Minibinder substitutions against an archaeal ABC transporter protein

An exposed isoleucine near the target's N-terminus sat at the heart of this site, with several hydrophobic side chains of the starting binder gathered around it. The target was an ABC transporter ATP-binding protein from Nitrososphaerota, possibly just one domain of it, and the binder was a 63-residue, three-helix miniprotein. Every structure and binding outcome here came from computation, and none was measured.

Target sequence: MDIPKVHYIVLLGFLEILDDLGGKSDVAGIASKQGLELDDLLPILESGEMLDLIQVTAGDVSITEQGHLFIVASPKVQKKMLRDIVINLDTFKKLVDLIKRSEKGRISKDEVLEFVSNQDVATQSPDGDSSNEFDWIVEWGRQALILNYDANEESISIRQR

Starting binder: MEELKKSIREKLKEIYGEEGPENAELEYESLLKVIEDPEIAEKYKKFFETFLRVLERKLKEMQ

Co-folded model of the target and the binder:
Amino acid sequence: MDIPKVHYIVLLGFLEILDDLGGKSDVAGIASKQGLELDDLLPILESGEMLDLIQVTAGDVSITEQGHLFIVASPKVQKKMLRDIVINLDTFKKLVDLIKRSEKGRISKDEVLEFVSNQDVATQSPDGDSSNEFDWIVEWGRQALILNYDANEESISIRQR
Amino acid sequence: MEELKKSIREKLKEIYGEEGPENAELEYESLLKVIEDPEIAEKYKKFFETFLRVLERKLKEMQ
Repeated sequence: MDIPKVHYIVLLGFLEILDDLGGKSDVAGIASKQGLELDDLLPILESGEMLDLIQVTAGDVSITEQGHLFIVASPKVQKKMLRDIVINLDTFKKLVDLIKRSEKGRISKDEVLEFVSNQDVATQSPDGDSSNEFDWIVEWGRQALILNYDANEESISIRQR
Repeated sequence: MEELKKSIREKLKEIYGEEGPENAELEYESLLKVIEDPEIAEKYKKFFETFLRVLERKLKEMQ
């Protein structure tokens, strides 16, 4: 189950804060300084670790080498890096394959939700925001320039390079 | 609020340039999801403010 459940710009903001702190900090300390509970950070930490941008060890969080390269990159390079990271997540690999095998090169929201159900993808709603798995797939697939979303049909297709 | 959104959108367009206007719109859409939800906006306010500071920094680096 590899779906980041945090808004992209929230994760970016967190990475920059962590870098300003020297690239490694105590998780409880960050939560306190930001006026947050630890549970509010969990979606950020889980997503950052899933993307290999941070590492969480024994109550500390640190930026990985990839995480540092990501935040200092030019905007265009950063998008290329994001595409490479997200397209190699197991969920997105399988989803792209599903879309490529579809008759029209396009699958509906219902087909995506069926796919999610079959992949045994069970995650808690991040930070109390009630976004469903479809919305997170669309956000990250579009941000990473992997997917197109048709809002009228509520369907997704592969974005051409 | 509308002036802030417009300012951010224009900065994103400048950052991504003529070759990346879709990237500017996608990043702007992600930002809207944060700033238009009062609970998310208040909870992650400092992360959003940091994002804006980084946006300004990247604009300076391009000049």

That isoleucine, Ile9, shared a target helix with Val10, Leu12, Gly13, Phe14 and Ile17, and the binder's third helix lay along it. The binder's second helix ran from the target's Arg159 and Arg142 to His7, while its first helix reached the target's Pro75 and Lys79. Each step altered the baseline, meaning the best design up to that point, and was compared with it.

Step 1. Gly20 to Val, Leu26 to Glu and Ile35 to Val together gave a far poorer predicted binder. Binder positions 20 and 35 had no stable target contact before or after. Leu26, in the second helix, had rested against the target's Arg142 and made a backbone hydrogen bond to Gln143. Glu26 instead formed a salt bridge with Arg142, while the binder's Glu29 and Glu22 lost theirs to Arg142 and Arg159. The new pairing may have displaced better ones, though no substitution was tested alone. The starting design remained the baseline.

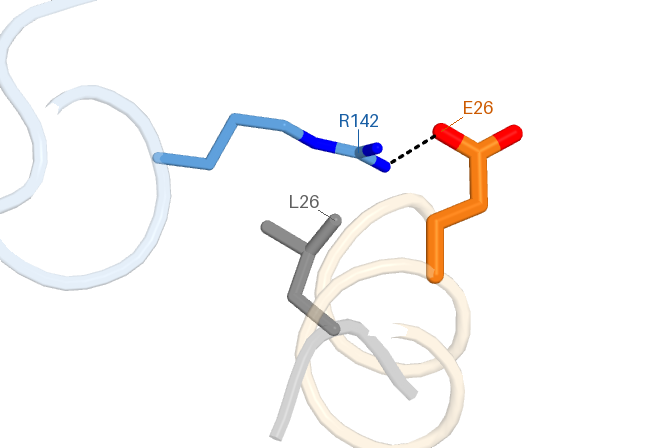
Leu26 to Glu beside target Arg142, with the old binder laid onto the new pose, the old side chain gray, the new one orange and the target blue. In every panel, a dashed line is a polar contact in that particular model; the description keeps to bonds found in a majority of the models.

Step 2. With Asn23 to Glu and Phe51 to Tyr, predicted affinity increased greatly. Both kept their partners: position 23 in the second helix lay against the target's Lys79 and Leu145, and position 51 in the third against Ile9 and Leu12. The binder's Phe47 also reached target Val10. A negative charge near Lys79 was plausibly favorable, although no salt bridge appeared, and the contacts did not explain so large a gain. Both substitutions entered the baseline.

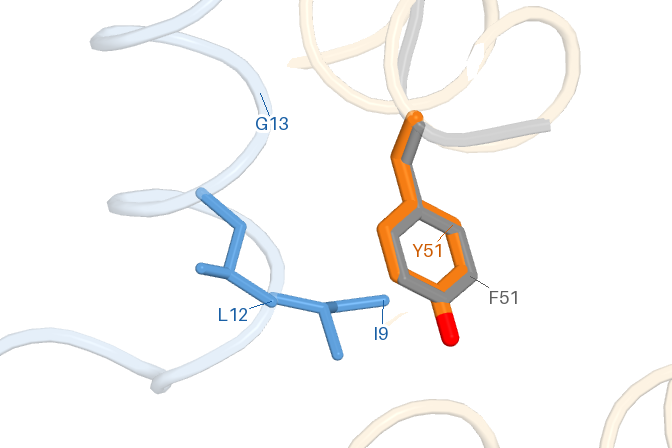
Phe51 to Tyr beside target Ile9, Leu12 and Gly13.

Step 3. Combining Leu31 to Lys, Phe47 to Met and Val54 to Ala was predicted to impair binding. Phe47, in the third helix, had filled a pocket lined by the target's Val10, Gly13, Phe14, Ile17, Gln34, Leu36, Leu41 and Ile44. Methionine no longer reached Val10, Gln34, Leu36 or Leu41. Lys31 added contact with target Tyr8 but put a charge beside nonpolar Ile9, and Ala54 still met target Glu16. Poorer filling of the pocket was a likely contributor, and the set was dropped.

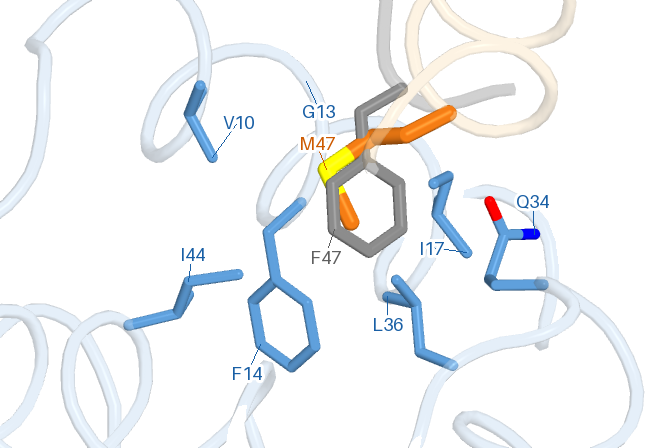
Phe47 to Met among target Val10, Gly13, Phe14, Ile17, Gln34, Leu36 and Ile44.

Step 4. Ser7 to Lys left predicted binding essentially unchanged. Neither residue at this first-helix position engaged the target, and the loss of contact between binder Phe47 and target Val10 carried no evident cost. The baseline kept serine.

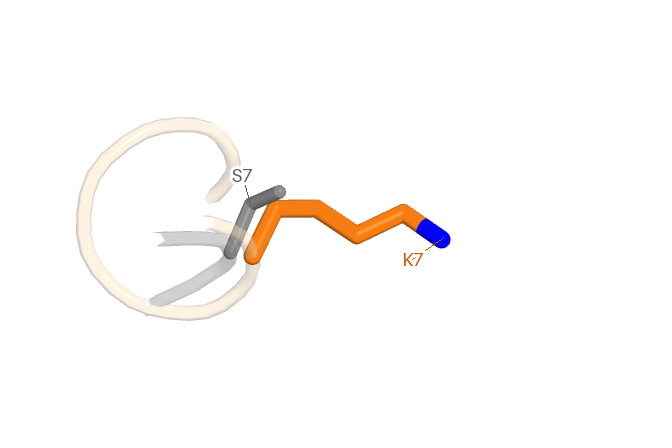
Ser7 to Lys, with no target residue close enough to be drawn.

Step 5. After Ile40 to Gln and Lys43 to Tyr, both in the third helix, predicted binding was sharply reduced. Gln40 only grazed the target's His7, against which isoleucine had nestled. Tyr43 stayed beside target Leu36 and Asp40, but replaced the salt bridge to Asp40 with a hydrogen bond. The neighboring binder Tyr44 also lost its contact with Leu36 and its hydrogen bond to the Asp40 backbone. Either substitution could have loosened this edge, and neither was kept.

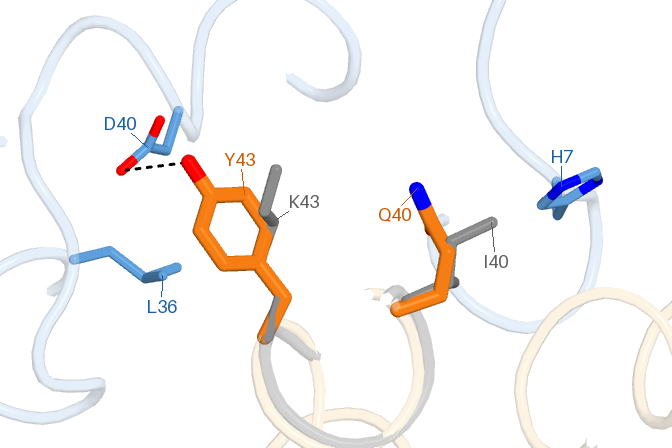
Lys43 to Tyr and Ile40 to Gln beside target His7, Leu36 and Asp40.

Step 6. Glu27 to Trp, Lys43 to Ile and Thr50 to Tyr produced a much poorer predicted binder. Trp27, in the second helix, pressed against the target's Tyr8, Leu12 and Lys79, which glutamate had only skimmed, and Tyr50 added target Asp20 to its neighbors Glu16 and Ile17. However, Ile43 could not form the salt bridge to target Asp40, and binder Tyr16, Val34 and Ile40 lost contact with target Lys79, Ile9 and His7, respectively. Crowding by the rings or the missing charge may have been responsible. The baseline stood.

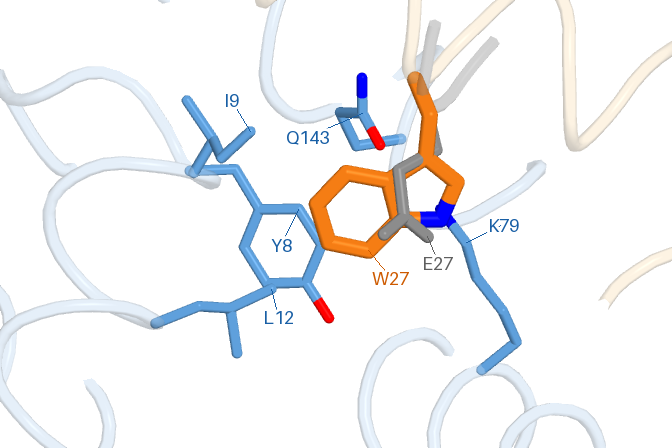
Glu27 to Trp beside target Tyr8, Ile9, Leu12, Lys79 and Gln143.

Step 7. Ile40 to Trp was predicted to improve binding. Where isoleucine had met only the target's His7, the larger ring also covered Val6, Val10 and Trp136, probably burying more nonpolar surface. The binder's Ser30 switched its hydrogen bonding from target Glu139 to the backbone of Tyr8 and Ile9, and binder Lys33 gave up its salt bridge to Glu139. Trp40 was carried forward.

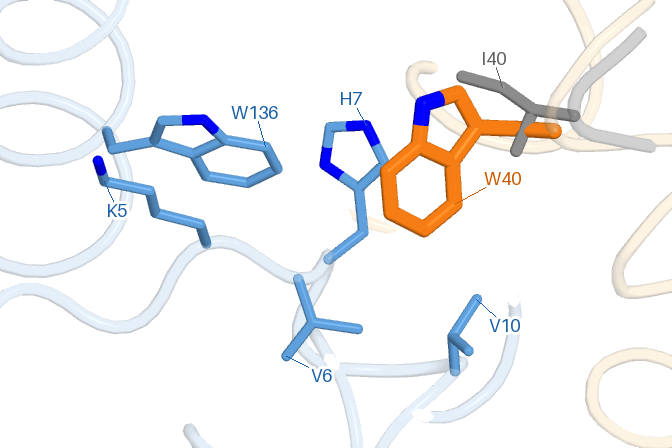
Ile40 to Trp beside target Val6, His7, Val10 and Trp136.

Step 8. Pro21 to Leu made no appreciable difference to predicted affinity. This position at the start of the second helix had no lasting target contact with either side chain, so proline stayed.

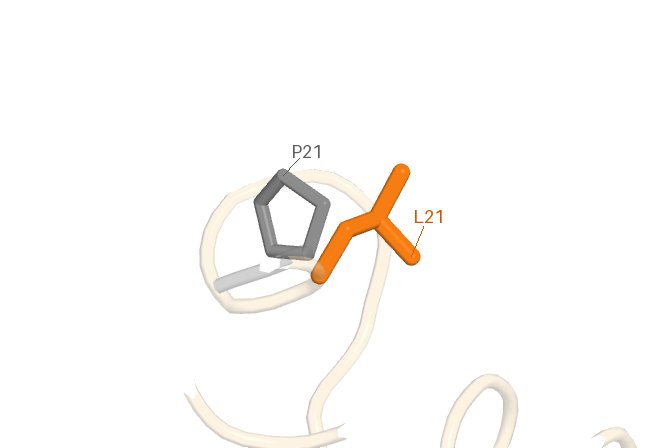
Pro21 to Leu, with no target residue near enough to be shown.

Step 9. Predicted affinity decreased with Glu22 to Asp, Glu27 to Lys and Phe47 to Leu. The shorter Asp22 lost the salt bridge to target Arg159. Lys27 lay against target Tyr8 and Leu12 but brought its positive charge close to Lys79. Leu47 retained only Gly13 and Ile17 of the target pocket. Each was a plausible liability, apparently not offset by a new salt bridge from binder Glu23 to Lys79. None was retained.

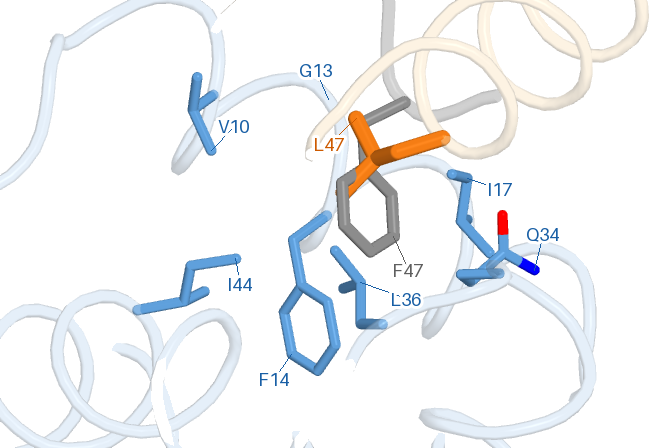
Phe47 to Leu among target Val10, Gly13, Phe14, Ile17, Gln34, Leu36 and Ile44.

Step 10. Leu31 to Trp, Trp40 to Tyr and Lys58 to Leu yielded a better predicted binder. Trp31 remained against the target's Ile9. Tyr40 gave up target Val6 and Trp136 but kept His7 and Val10, adding a hydrogen bond to the His7 backbone. Late in the third helix, Leu58 settled onto target Pro75, a nonpolar ring that lysine had merely brushed. Binder Tyr16 also gained contact with target Lys76, while binder Arg57 lost its salt bridge to Glu16. The credit could not be divided, and all three joined the baseline.

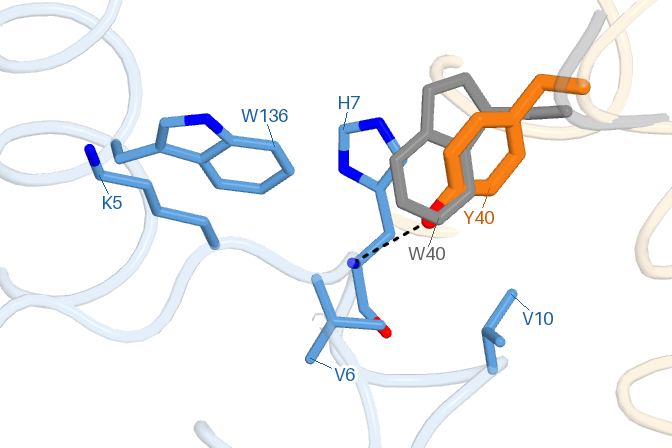
Trp40 to Tyr beside target Val6, His7, Val10 and Trp136.

Step 11. For Tyr51 to Arg, predicted binding was about the same. Arginine kept the contact with target Leu12, presumably through its aliphatic stem, and lost the one with Ile9, which binder Glu27 now touched. A ring thus seemed dispensable here, although the baseline retained tyrosine.

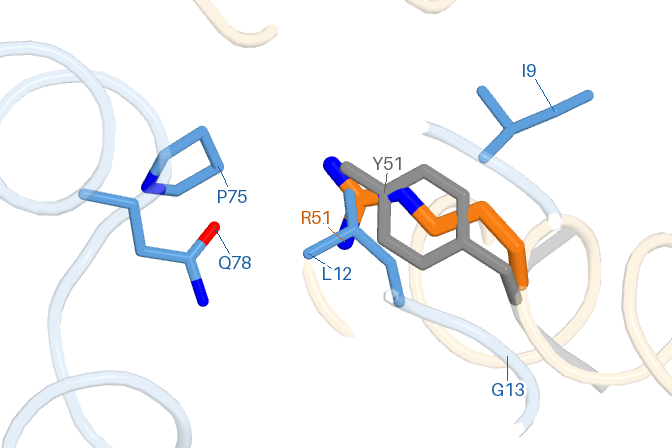
Tyr51 to Arg beside target Ile9, Leu12, Gly13, Pro75 and Gln78.

Step 12. Glu27 to Phe was predicted to impair binding. Glutamate had leaned on the target's Tyr8, and phenylalanine extended to Ile9 and Leu12 as well. Yet binder Tyr16 came away from target Lys76 and Lys79, and binder Leu58 from Pro75. As with tryptophan in step 6, a bulky ring may have gained local contact by displacing its neighbors. Removing an acid near Lys79 could also have mattered. Glu27 stayed.

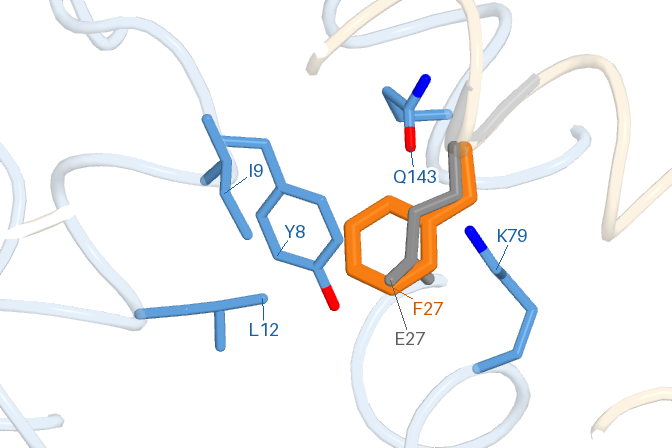
Glu27 to Phe beside target Tyr8, Ile9, Leu12, Lys79 and Gln143.

Step 13. Predicted affinity held steady with Lys46 to Glu. This third-helix position still lay against the target's Gln34 but lost its hydrogen bond to the backbone of target Lys33, suggesting that the bond contributed little. The substitution was not adopted.

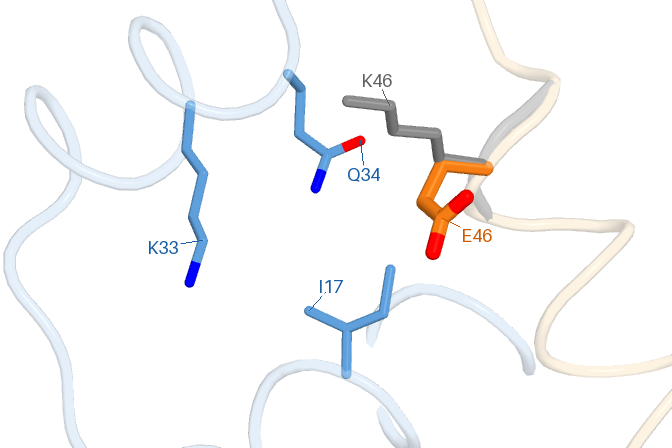
Lys46 to Glu beside target Ile17, Lys33 and Gln34.

Step 14. Leu26 to Lys caused a large decrease in predicted affinity. The contact with target Arg142 and the backbone hydrogen bond to Gln143 both disappeared, and the new positive charge sat near target Arg159. That arginine switched its salt bridge from binder Glu22 to Glu23, which left target Leu145. Read with step 1, this suggested that the position suited a nonpolar side chain better than either charge. Leucine was kept.

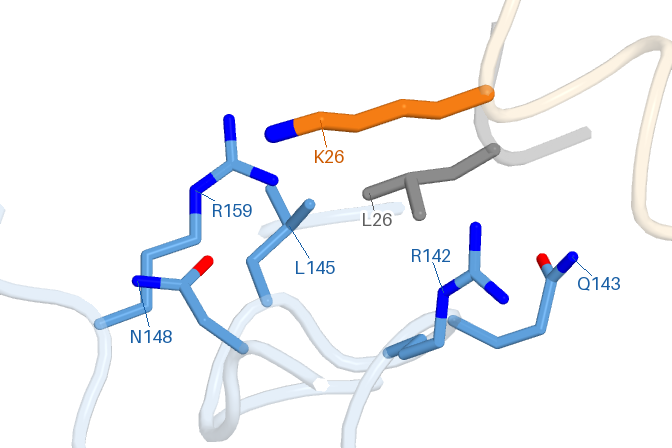
Leu26 to Lys beside target Arg142, Gln143, Leu145 and Arg159.

Step 15. Phe48 to His left predicted binding effectively unchanged. The smaller, more polar ring in the third helix scarcely reached the target's Ile9, which phenylalanine had rested against. Other binder residues around Ile9 perhaps covered it well enough. The baseline did not change.

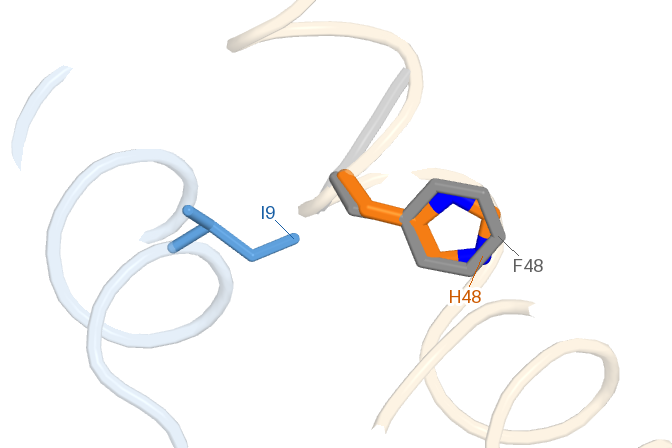
Phe48 to His beside target Ile9.

Step 16. Glu29 to Lys, Tyr40 to Thr and Lys43 to Asn were together predicted to impair binding severely. Lys29 lost the salt bridge to target Arg142, the small Thr40 no longer reached target His7 or Val10, and Asn43 kept only a faint contact with target Leu36 and Asp40, without the salt bridge. Binder Glu19 also lost its pairing with target Lys76. With so much removed at once, no single loss could be blamed. The set was discarded.

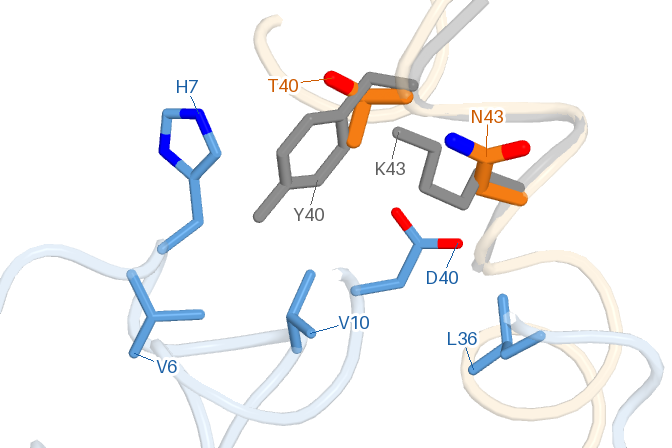
Lys43 to Asn and Tyr40 to Thr beside target Val6, His7, Val10, Leu36 and Asp40.

Step 17. Tyr16 to Arg gave a far poorer predicted binder. In the first helix, tyrosine had lain across the target's Pro75, Lys76 and Lys79. Arginine made a hydrogen bond to the Pro75 backbone and still touched Lys79, but placed like charges side by side. Binder Ser30 also lost its hydrogen bonds to the backbone of target Tyr8 and Ile9. Repulsion and the missing ring probably both counted, and tyrosine was retained.

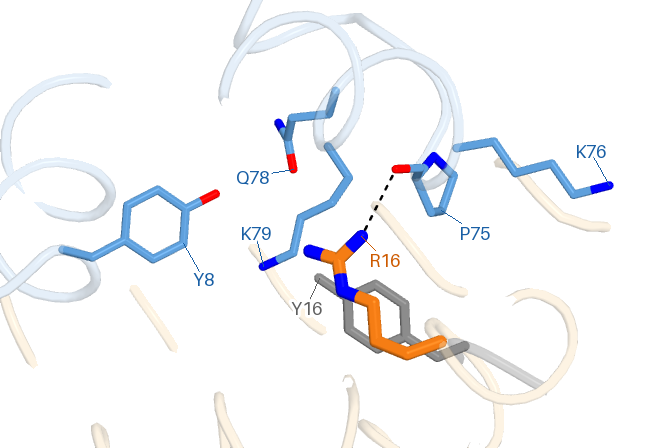
Tyr16 to Arg beside target Pro75, Lys76, Gln78 and Lys79.

The best design overall came from step 10. It differed from the start by Asn23 to Glu, Leu31 to Trp, Ile40 to Tyr, Phe51 to Tyr and Lys58 to Leu, and it was a far better predicted binder, with a confidently modelled interface.

Final binder: MEELKKSIREKLKEIYGEEGPEEAELEYESWLKVIEDPEYAEKYKKFFETYLRVLERLLKEMQ

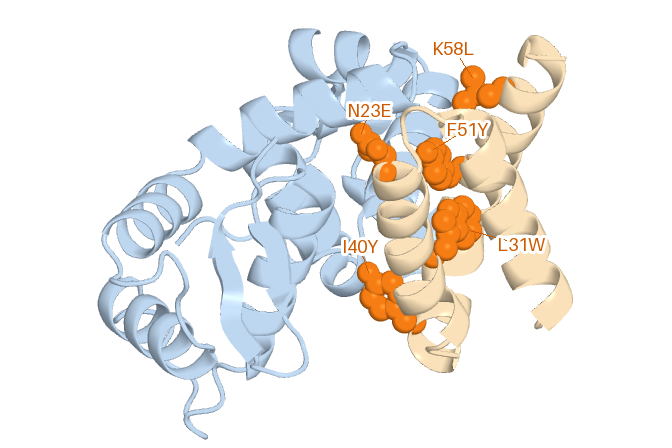
The whole final complex, with the target pale blue, the binder pale orange and the side chains that differ from the start as orange spheres.

The predictions favored a nonpolar core with aromatic residues at particular binder positions: Phe47 in the pocket around target Gly13 and Phe14, Trp or Tyr at 40 over His7 and Val10, and Tyr16 across Pro75 and Lys79. They also favored Leu26 against target Arg142. Single substitutions supported Tyr16, Leu26 and Trp40, whereas the evidence for Phe47, Tyr40, Trp31 on target Ile9 and Leu58 on target Pro75 came from combined changes.

Around that core, the favored designs complemented the target's charges, with binder Glu19, Glu22, Glu23 and Glu29 facing Lys76, Arg159, Lys79 and Arg142, and binder Lys43 paired with Asp40. Every design lacking Lys43 was a far poorer predicted binder, although each carried other changes. Binder positions 7, 21, 46, 48 and 51 tolerated the single substitutions tried. The predictions argued against positive charge at 16 or 26, a bulky ring at 27, small or flexible polar residues at 40, and smaller aliphatic side chains at 47.